# Fitting an antibody to a bacterial NUDIX hydrolase

How does an antibody grip a surface that mixes aromatic rings, charged side chains and exposed backbone? Covering greasy groups pays, but any polar group stripped of water needs a new partner. That is the problem at this site on a bacterial NUDIX hydrolase.

Target: MIFSGPKVGVGVVVERQGRVLVGQRRGSHGQGHWALPGGHLEAGECPLACAQRELAEETGLQLDEPRLVAVSNDLYPEGLHYLTLFVTGTLGEGEPRCLEPQKCAGWHWFEWDQIPEPRFLSLDNLLHRPLLKPR

Starting antibody Fv: VH: EVQLLESGGGLVQPGGSLRLTCATSGFDDDSSLMSWVRQAPGKGLEWVSSYLVSIGETYYADSVKGRFTISRDNSKSTLSLHMNSLRAEDSALYFCAKRTIDPWDPEEFTSWGQGTLVTVSS VL: DIQMTQSPSTLSASVGDRVTITCRASQSIGSELAWYQQKPGKAPKLLIYTASSLHSGVPSRFSGSGSGTEFTLTISSLQPDDFATYYCQHYDKYSTTFGQGTKVEIK

Predicted structure:
């Protein structure tokens, strides 16, 4: 299979009390699949800043002290190749809001081993095939 | 800005063939799904065919399978629809349109050409 | 195959009227629905995507609602520029299905 790219995505790993924030995707790609908050790395943007921006845009949450914790190699069936950088940090106060309801059906907290299926490819790769394992 | 310009329409007899082209200006986004959508006079919109730019896969409405072939010349940024065994019901204004199937930023049909008219008449 | 049915087929209205157009899917499509406006001799223009999200540059008098099998496009106060034909569209992977259209005419 021929692949286009690679391109760079950023996934945001947000934890509270041992649970991770995931939401069900809406739209024409991966509808119904569970995914982390995230999006494209923009030109000139630091991945840490991208994670903060995407989390705020999608949930209204602030991510403090962001740090890179994992990487995945995502080969989508459409022939699209992404390298996904996973960023975590310390959460500010407040509950997640669904600020982009056209893209996400809502945000939920799950234990890592209880995240529902089906999963968006980047999240599935994070869970099973990371290039840099989270500590 | 993405711009799409169709050409190649005309008058053709039943059973004839015609080749439509769609010139795309300056964009070559591998996440694009390029499509032909037609509209018969006084009728609604009907999807005809799509081309997945990333891997070159093709998709067809049942009404045109086996008769129409979609293709793309990446070097010239042109999409083509080769129409064979044309029938009266294929008479329509044919639009070229683009949507994006990017895993992170999908879009619906936001880019359309002006259309090229195909008339199948004896 | 999912079929999309619009009602009404034709609607007569005056400037300032509230206009409502409905679209019904033959089975649940979640929120995978878009609305388009088309004027004679012109290409369709995207108004609403994901059932309710307003496309950039579209006036706020346009709104969409619904999920599952029933969807609504509303124009809160019809303007002269809004006399056109409106289509709903379900998108599915690499294909798409349009409703048959609703023509909004001057009363």
């Amino acid at each position: 299979m021929i692949f286009s790219g690679p391109k760079v995505g950023v996934g945001v790993v947000v934890e509270r009390q041992g649970r991770v924030l995931v939401g069900q995707r809406r739209g024409s790609h991966g509808q119904g699949h569970w995914a982390l908050p995230g999006g494209h790395l923009e030109a000139g943007e630091c991945p840490l800043a991208c994670a903060q921006r995407e989390l705020a845009e999608e949930t209204g949450l602030q991510l403090d002290e962001p740090r890179l914790v994992a990487v995945s190699n995502d080969l989508y069936p459409e022939g699209l190749h992404y390298l996904t950088l996973f960023v975590t940090g310390t959460l500010g106060e407040g509950e997640p809001r669904c600020l982009e309801p056209q893209k996400c059906a809502g945000w939920h907290w799950f234990e890592w081993d209880q995240i529902p299926e089906p999963r968006f490819l980047s999240l599935d790769n994070l869970l099973h095939r990371p290039l840099l394992k989270p500590r | 800005e993405v711009q799409l310009l169709e050409s190649g329409g005309g008058l053709v007899q039943p059973g004839g063939s015609l080749r439509l082209t769609c010139a795309t200006s300056g964009f070559d986004d591998d996440s694009s799904l390029m499509s032909w959508v037609r509209q018969a006079p006084g009728k609604g919109l009907e999807w005809v065919s799509s081309y997945l730019v990333s891997i070159g896969e093709t998709y067809y409405a049942d009404s045109v399978k086996g008769r129409f072939t979609i293709s793309r010349d990446n070097s010239k940024s042109t999409l083509s629809l080769h129409m064979n065994s044309l029938r009266a019901e294929d008479s329509a204004l044919y639009f070229c349109a683009k949507r994006t199937i990017d895993p992170w930023d999908p879009e619906e049909f936001t880019s359309w050409g002006q259309g090229t008219l195909v008339t199948v008449s004896s | 195959d999912i079929q999309m049915t619009q009602s009404p087929s034709t609607l007569s209205a005056s400037v300032g009227d509230r206009v409502t157009i409905t679209c019904r899917a033959s089975q649940s499509i979640g929120s995978e629905l878009a609305w388009y406006q088309q004027k004679p001799g012109k290409a369709p223009k995207l108004l609403i995507y994901t059932a309710s999200s307003l496309h950039s540059g579209v006036p706020s008098r346009f709104s969409g609602s619904g999920s599952g099998t029933e969807f609504t496009l509303t124009i809160s106060s019809l303007q002269p520029d809004d006399f056109a034909t409106y289509y709903c569209q379900h998108y599915d992977k690499y294909s798409t299905t349009f409703g048959q259209g609703t023509k909004v005419e001057i009363k």

Every structure and binding outcome here is computed rather than measured. Numbering runs sequentially along each chain, and each mutant is built from and compared with the parent, the best design so far.

## Heavy-chain S31V/L52G, light-chain Y91R

Q: True or false: these replacements weaken binding.

A: True, predicted binding weakens. The heavy chain loses a hydroxyl in CDR-H1 and bulk in CDR-H2, while CDR-L3 gains a charge. Neither antibody has a reliable pose, so contacts cannot explain why. The parent stays.

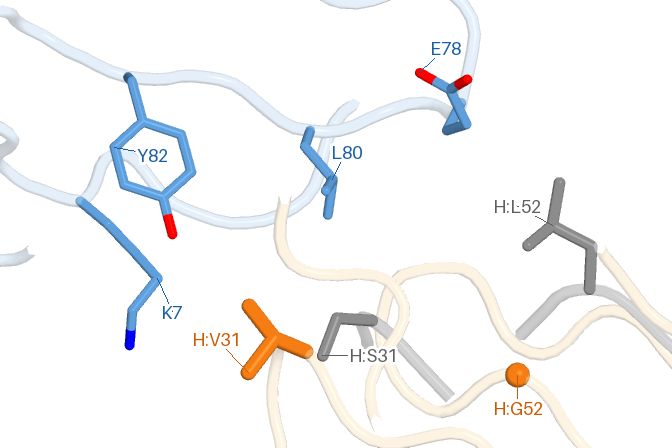
Heavy-chain S31V/L52G with target Lys7 and Leu80, showing old side chains in gray, new in orange and target residues in blue. Each close-up shows one of several predicted models, with close polar atoms joined by dashes; some don't hold up in repeat predictions, and the text doesn't count them.

## Heavy-chain I55R/E107D, light-chain Y49F/S53N

Q: Does this mutant sacrifice binding strength?

A: No, predicted strength improves, and a credible pose emerges. Heavy-chain Arg55 in CDR-H2 hydrogen-bonds to target Pro77's backbone, something isoleucine's side chain cannot do. In CDR-H3, the backbone of Asp107 bonds to target Ser28. Light-chain framework Phe49 rests against target Gly27, while light-chain Asn53 only grazes that loop. No replacement earns sole credit, and all four carry forward.

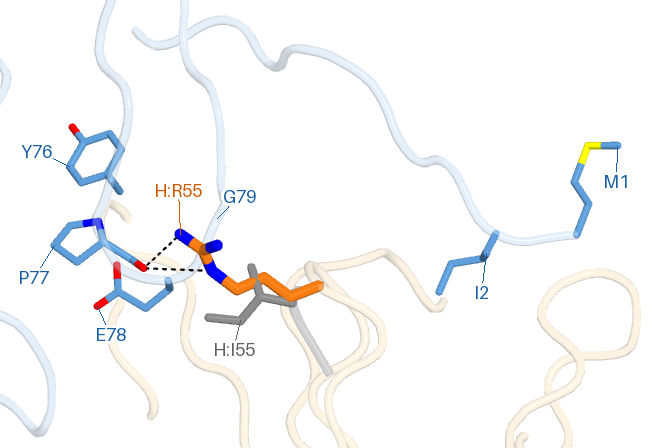
Heavy-chain I55R with target Pro77, Glu78 and Gly79.

## Heavy-chain S54T/I101V/D105N

Q: Would this trio tighten or loosen the grip?

A: Loosen it greatly, by prediction, leaving no dependable pose. In the parent, heavy-chain Ser54 hydrogen-bonds to target Glu78's backbone, and heavy-chain Ile101 leans on the same residue. Branching one and shortening the other may spoil that fit. Heavy-chain D105N also removes a charge near target Lys103. The parent stays.

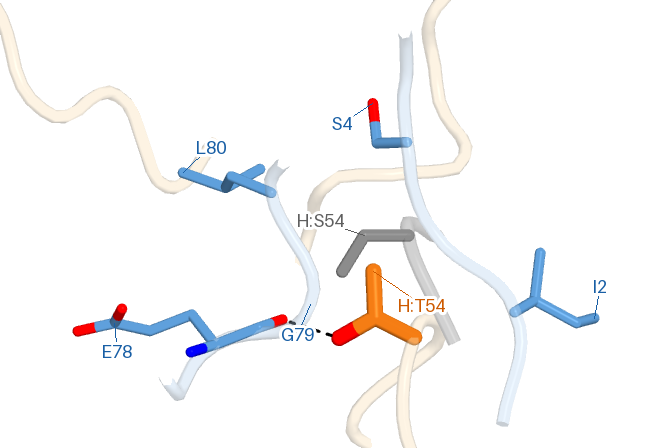
Heavy-chain S54T with target Glu78, Gly79 and Leu80.

## Heavy-chain W104L/P106F, light-chain S31Y

Q: What's the verdict on this combination?

A: Favourable: predicted binding improves greatly, making this the parent. Heavy-chain Trp104 spreads across a target patch including Gly9, Gly39, His40 and Tyr82. The smaller leucine nestles among target His40, Tyr76, Tyr82 and Phe120, its backbone hydrogen-bonding to target Arg25.

Heavy-chain Phe106 trades proline's contact with target His29 for Gly27, Gln102 and Lys103. Heavy-chain Asp107 gains a hydrogen bond to target His29, though heavy-chain Asp102 loses one to target Tyr82. Light-chain Tyr31 merely brushes target Arg26. Less bulk and a freer backbone may let CDR-H3 settle better.

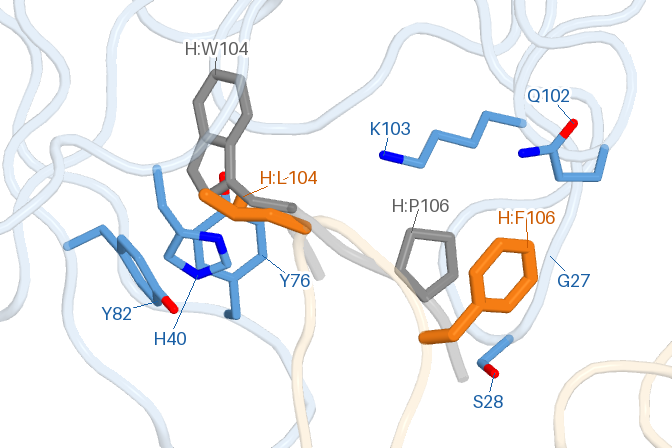
Heavy-chain W104L/P106F with target His40, Tyr76, Tyr82 and Gln102.

## Heavy-chain D30I/L104M/F106Y

Q: What's the predicted effect on binding?

A: Negative, and strongly so. Heavy-chain Ile30 still touches target Ser4 but lacks aspartate's hydrogen bond. Heavy-chain Met104 loses target Arg25, Tyr76 and Phe120, and heavy-chain Tyr106 loses target Gly27. Branched leucine may fill the aromatic patch better than flexible methionine. The parent stays.

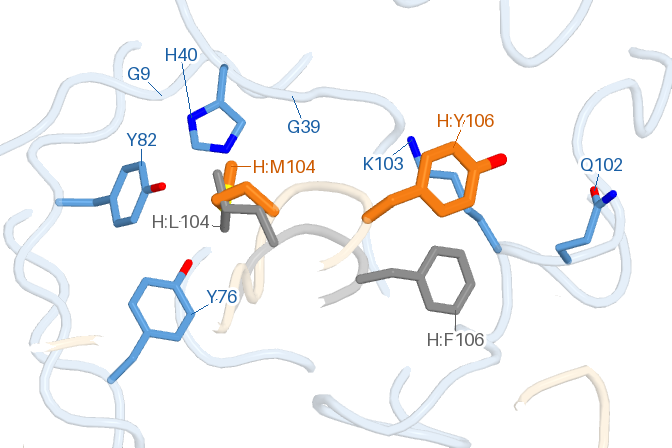
Heavy-chain L104M/F106Y with target His40, Tyr82 and Gln102.

## Heavy-chain D107R, light-chain E32D/Y94L

Q: Would dropping this mutant mean missing a better binder?

A: No, drop it; predicted binding plunges and the pose becomes uncertain. Heavy-chain Asp107 hydrogen-bonds to target His29, a role that long, positive arginine probably fills poorly. Both light-chain positions only skim the target in the parent.

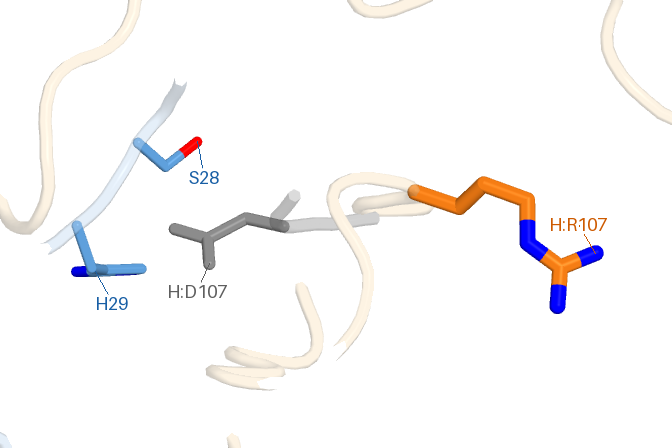
Heavy-chain D107R overlaid on the parent's pose, with target Ser28 and His29.

## Heavy-chain R55L/L104W/F106P

Q: True or false: this set makes a weaker binder.

A: True, far weaker by prediction, so the parent stays. Heavy-chain Leu55 loses the hydrogen bond to target Pro77. Heavy-chain Trp104 regains its broad footprint but forfeits the bond to target Arg25, and heavy-chain Pro106 scarcely reaches target Ser28. Touching more residues, as tryptophan does, need not mean fitting better.

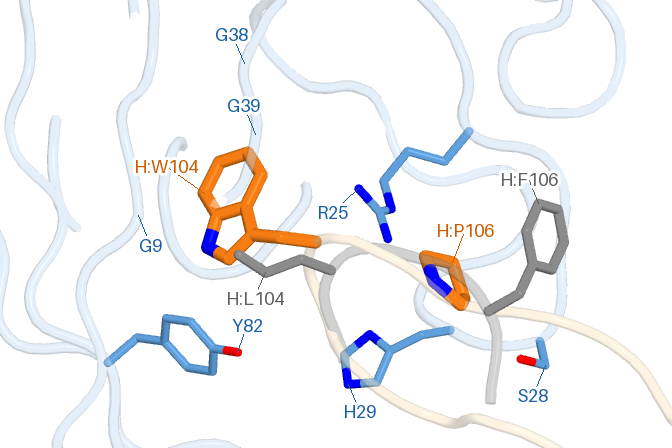
Heavy-chain L104W/F106P with target Arg25, Ser28 and Tyr82.

## Heavy-chain R55G/D102Y/P103E/D107Y

Q: Do these replacements sacrifice binding strength?

A: Yes, predicted strength collapses, with no trustworthy pose. In the parent, these four positions hydrogen-bond to target Pro77, His40, Arg25 and His29, respectively. Heavy-chain Pro103 also lies against target Tyr76, Leu80 and Tyr82, probably a poor home for glutamate's charge. Nothing carries forward.

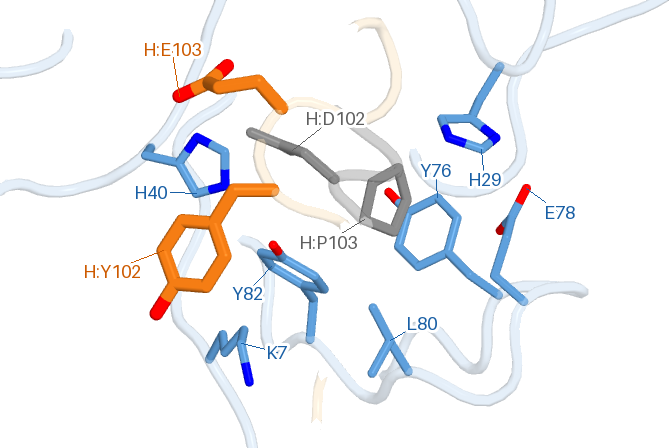
Heavy-chain D102Y/P103E overlaid on the parent's pose, with target His40, Tyr76 and Tyr82.

## Heavy-chain F27V/D30N/D102H

Q: Would this mutant grip more tightly or more loosely?

A: Far more loosely, the prediction says, and its placement is unclear. Heavy-chain Asp30 and Asp102 hydrogen-bond to target Ser4 and His40, and uncharged substitutes may be poorer acceptors. Heavy-chain Phe27 has no consistent contact but could support CDR-H1's shape. The parent stays.

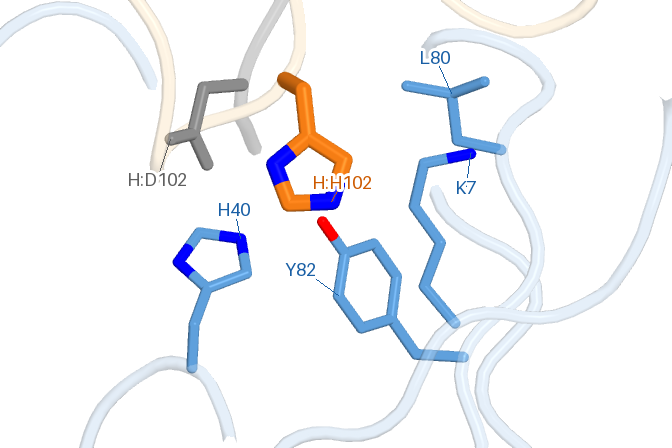
Heavy-chain D102H overlaid on the parent's pose, with target Lys7 and His40.

## Heavy-chain D28Y/D30F/D102S

Q: What's the verdict on replacing these aspartates?

A: Unfavourable, with much weaker predicted binding and no settled pose. Heavy-chain Phe30 cannot supply a side-chain hydrogen bond to target Ser4, and heavy-chain Ser102 may fall short of target His40. Heavy-chain Asp28 has no lasting contact to lose. The aspartates stay.

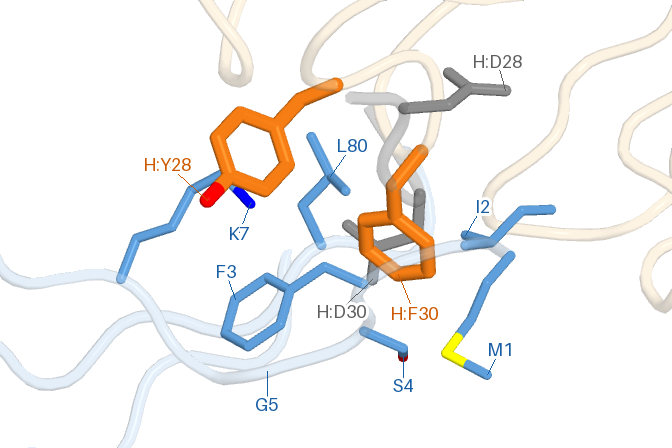
Heavy-chain D28Y/D30F overlaid on the parent's pose, with target Ile2 and Ser4.

## Heavy-chain D30N/V53I/S54L/D105P

Q: How does this set affect predicted binding?

A: Negatively, by a wide margin, and the pose is unresolved. Proline cannot make heavy-chain Asp105's salt bridge to target Lys103, and leucine lacks heavy-chain Ser54's hydroxyl for bonding to target Glu78. The bond to target Ser4 may suffer too, while heavy-chain Val53 has no regular partner. The parent stays.

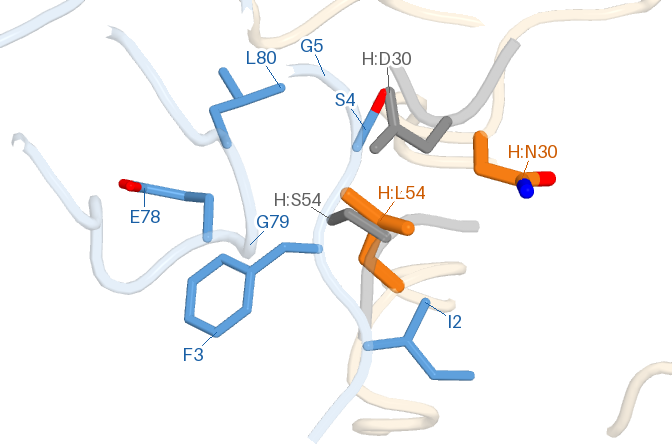
Heavy-chain D30N/S54L with target Ser4 and Glu78.

## Light-chain E32D/T50Q/S52D

Q: Would dropping this mutant mean missing a better binder?

A: Yes, keep it; it is predicted to bind better and becomes the parent. Three largely idle light-chain positions find partners. Asp32 in CDR-L1 hydrogen-bonds to target Gln31. In CDR-L2, Gln50 bonds to target Ser28 and Asp52 forms a salt bridge with target Arg26.

Backbone hydrogen bonds also appear from heavy-chain Asp105 to target Ser28 and from light-chain Tyr31 to target Gln31. Matching this polar loop plausibly explains the gain. E32D also occurs in an earlier losing mutant, so its own contribution is unclear.

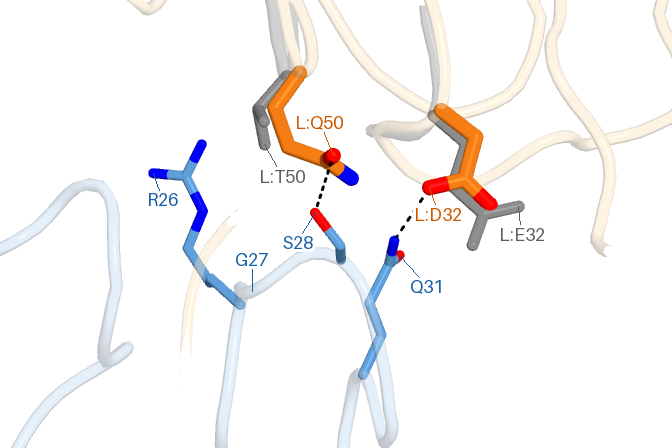
Light-chain E32D/T50Q with target Ser28 and Gln31, the previous parent overlaid on the new pose.

## Heavy-chain F106T, light-chain N53S/Y94L

Q: True or false: these smaller side chains weaken binding.

A: True, predicted binding falls sharply. Heavy-chain Thr106 only brushes target Lys103, and heavy-chain Asp105 and Asp107 lose their backbone bonds to target Ser28, suggesting that phenylalanine braces CDR-H3. Light-chain Ser53 makes less contact with target Gln102, and light-chain Leu94 loses an already faint contact. The parent stays.

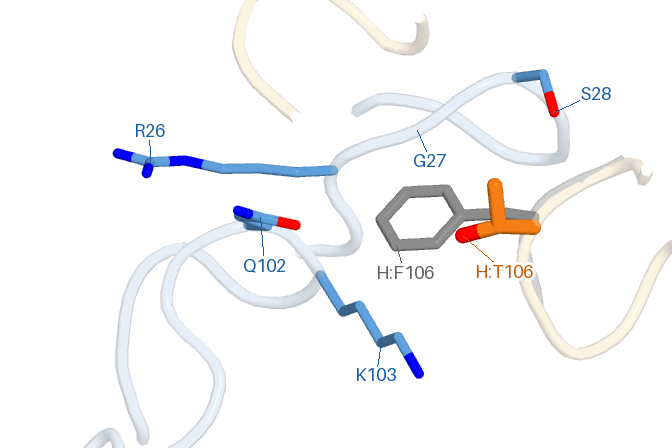
Heavy-chain F106T with target Gly27, Gln102 and Lys103.

## Heavy-chain D30N/S31G/P103E, light-chain Y94S

Q: Does this combination cost binding strength?

A: Yes, the predicted cost is large, and no convincing pose remains. Heavy-chain Asp30 and Ser31 hydrogen-bond to target Ser4 and Lys7, and both bonds are put at risk. Heavy-chain Glu103 would again bring charge to a greasy patch. Light-chain Tyr94 is peripheral. Nothing carries forward.

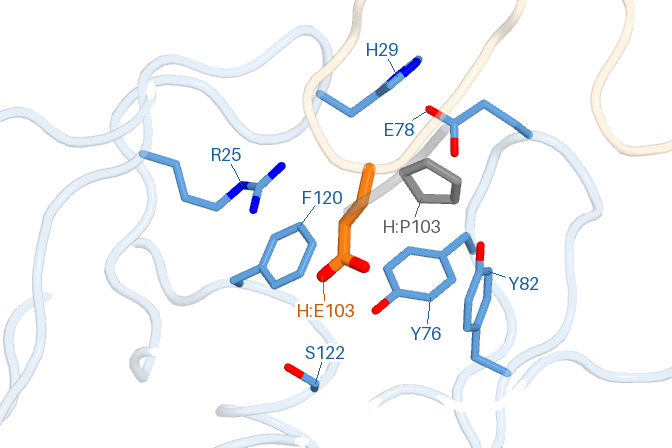
Heavy-chain P103E overlaid on the parent's pose, with target Arg25, Tyr76 and Tyr82.

## Heavy-chain D29I/S54R, light-chain D52L

Q: Would these replacements tighten or loosen the grip?

A: Loosen it severely, by prediction, leaving the pose in doubt. Light-chain Leu52 cannot form the salt bridge to target Arg26, and heavy-chain Arg54 may crowd the target backbone at Glu78. Heavy-chain Asp29 has no persistent contact. The parent stays.

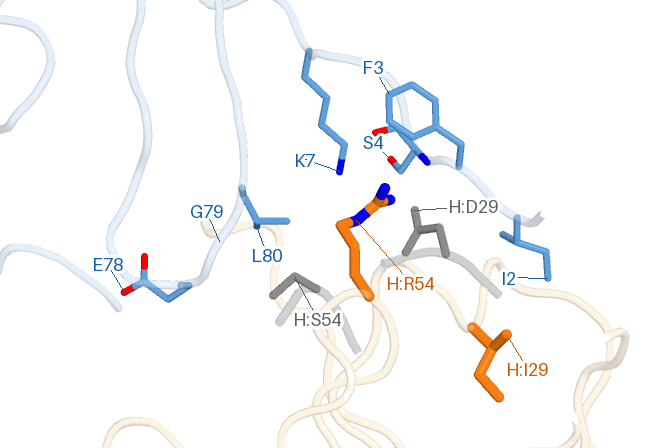
Heavy-chain D29I/S54R overlaid on the parent's pose, with target Ser4 and Glu78.

## Heavy-chain D30E/F106P, light-chain Q50T

Q: What's this mutant's predicted effect?

A: Negative, and large. Heavy-chain Glu30 keeps the charge but loses the hydrogen bond to target Ser4, while light-chain Thr50 loses the bond to target Ser28, suggesting that reach matters. Heavy-chain Pro106 retains only target Lys103, and heavy-chain Asp105's backbone bond to target Ser28 disappears. A new backbone bond from heavy-chain Ser54 to target Ser4 apparently cannot compensate. The parent stays.

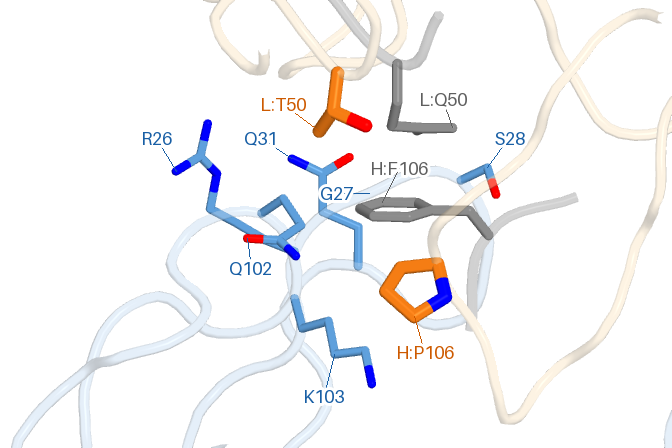
Heavy-chain F106P and light-chain Q50T with target Gly27, Ser28 and Lys103.

## What this target wants

The best design combines heavy-chain I55R/W104L/P106F/E107D with light-chain S31Y/E32D/Y49F/T50Q/S52D/S53N. It is predicted to bind far better than the start, through a confidently modelled interface.

Final sequence: VH: EVQLLESGGGLVQPGGSLRLTCATSGFDDDSSLMSWVRQAPGKGLEWVSSYLVSRGETYYADSVKGRFTISRDNSKSTLSLHMNSLRAEDSALYFCAKRTIDPLDFDEFTSWGQGTLVTVSS VL: DIQMTQSPSTLSASVGDRVTITCRASQSIGYDLAWYQQKPGKAPKLLIFQADNLHSGVPSRFSGSGSGTEFTLTISSLQPDDFATYYCQHYDKYSTTFGQGTKVEIK

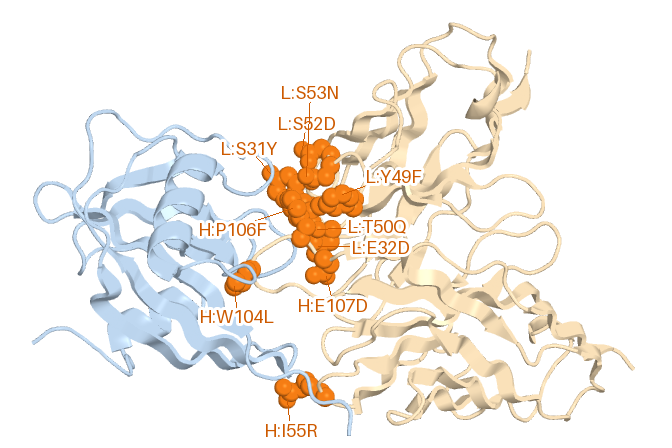
The final complex, with the target pale blue, the antibody pale orange and side chains that differ from the start as orange spheres.

The predictions favour a hydrophobic CDR-H3 centre: compact heavy-chain Pro103 and Leu104 against the target's aromatic patch, and heavy-chain Phe106 against target Gly27, Gln102 and Lys103. Around these, acidic heavy-chain Asp102, Asp105 and Asp107 pair with target His40, Lys103 and His29.

At the edges, they favour polar groups of suitable length. Heavy-chain Asp30 and Ser31 meet target Ser4 and Lys7, while heavy-chain Ser54 and Arg55 bond to the target backbone at Glu78 and Pro77. Light-chain Asp32, Gln50 and Asp52 engage target Gln31, Ser28 and Arg26.

They disfavour removing those polar partners and, in the heavy chain, glutamate at 103, tryptophan or methionine at 104, and proline, threonine or tyrosine at 106. Because every mutant combines replacements, each single-position preference remains an inference.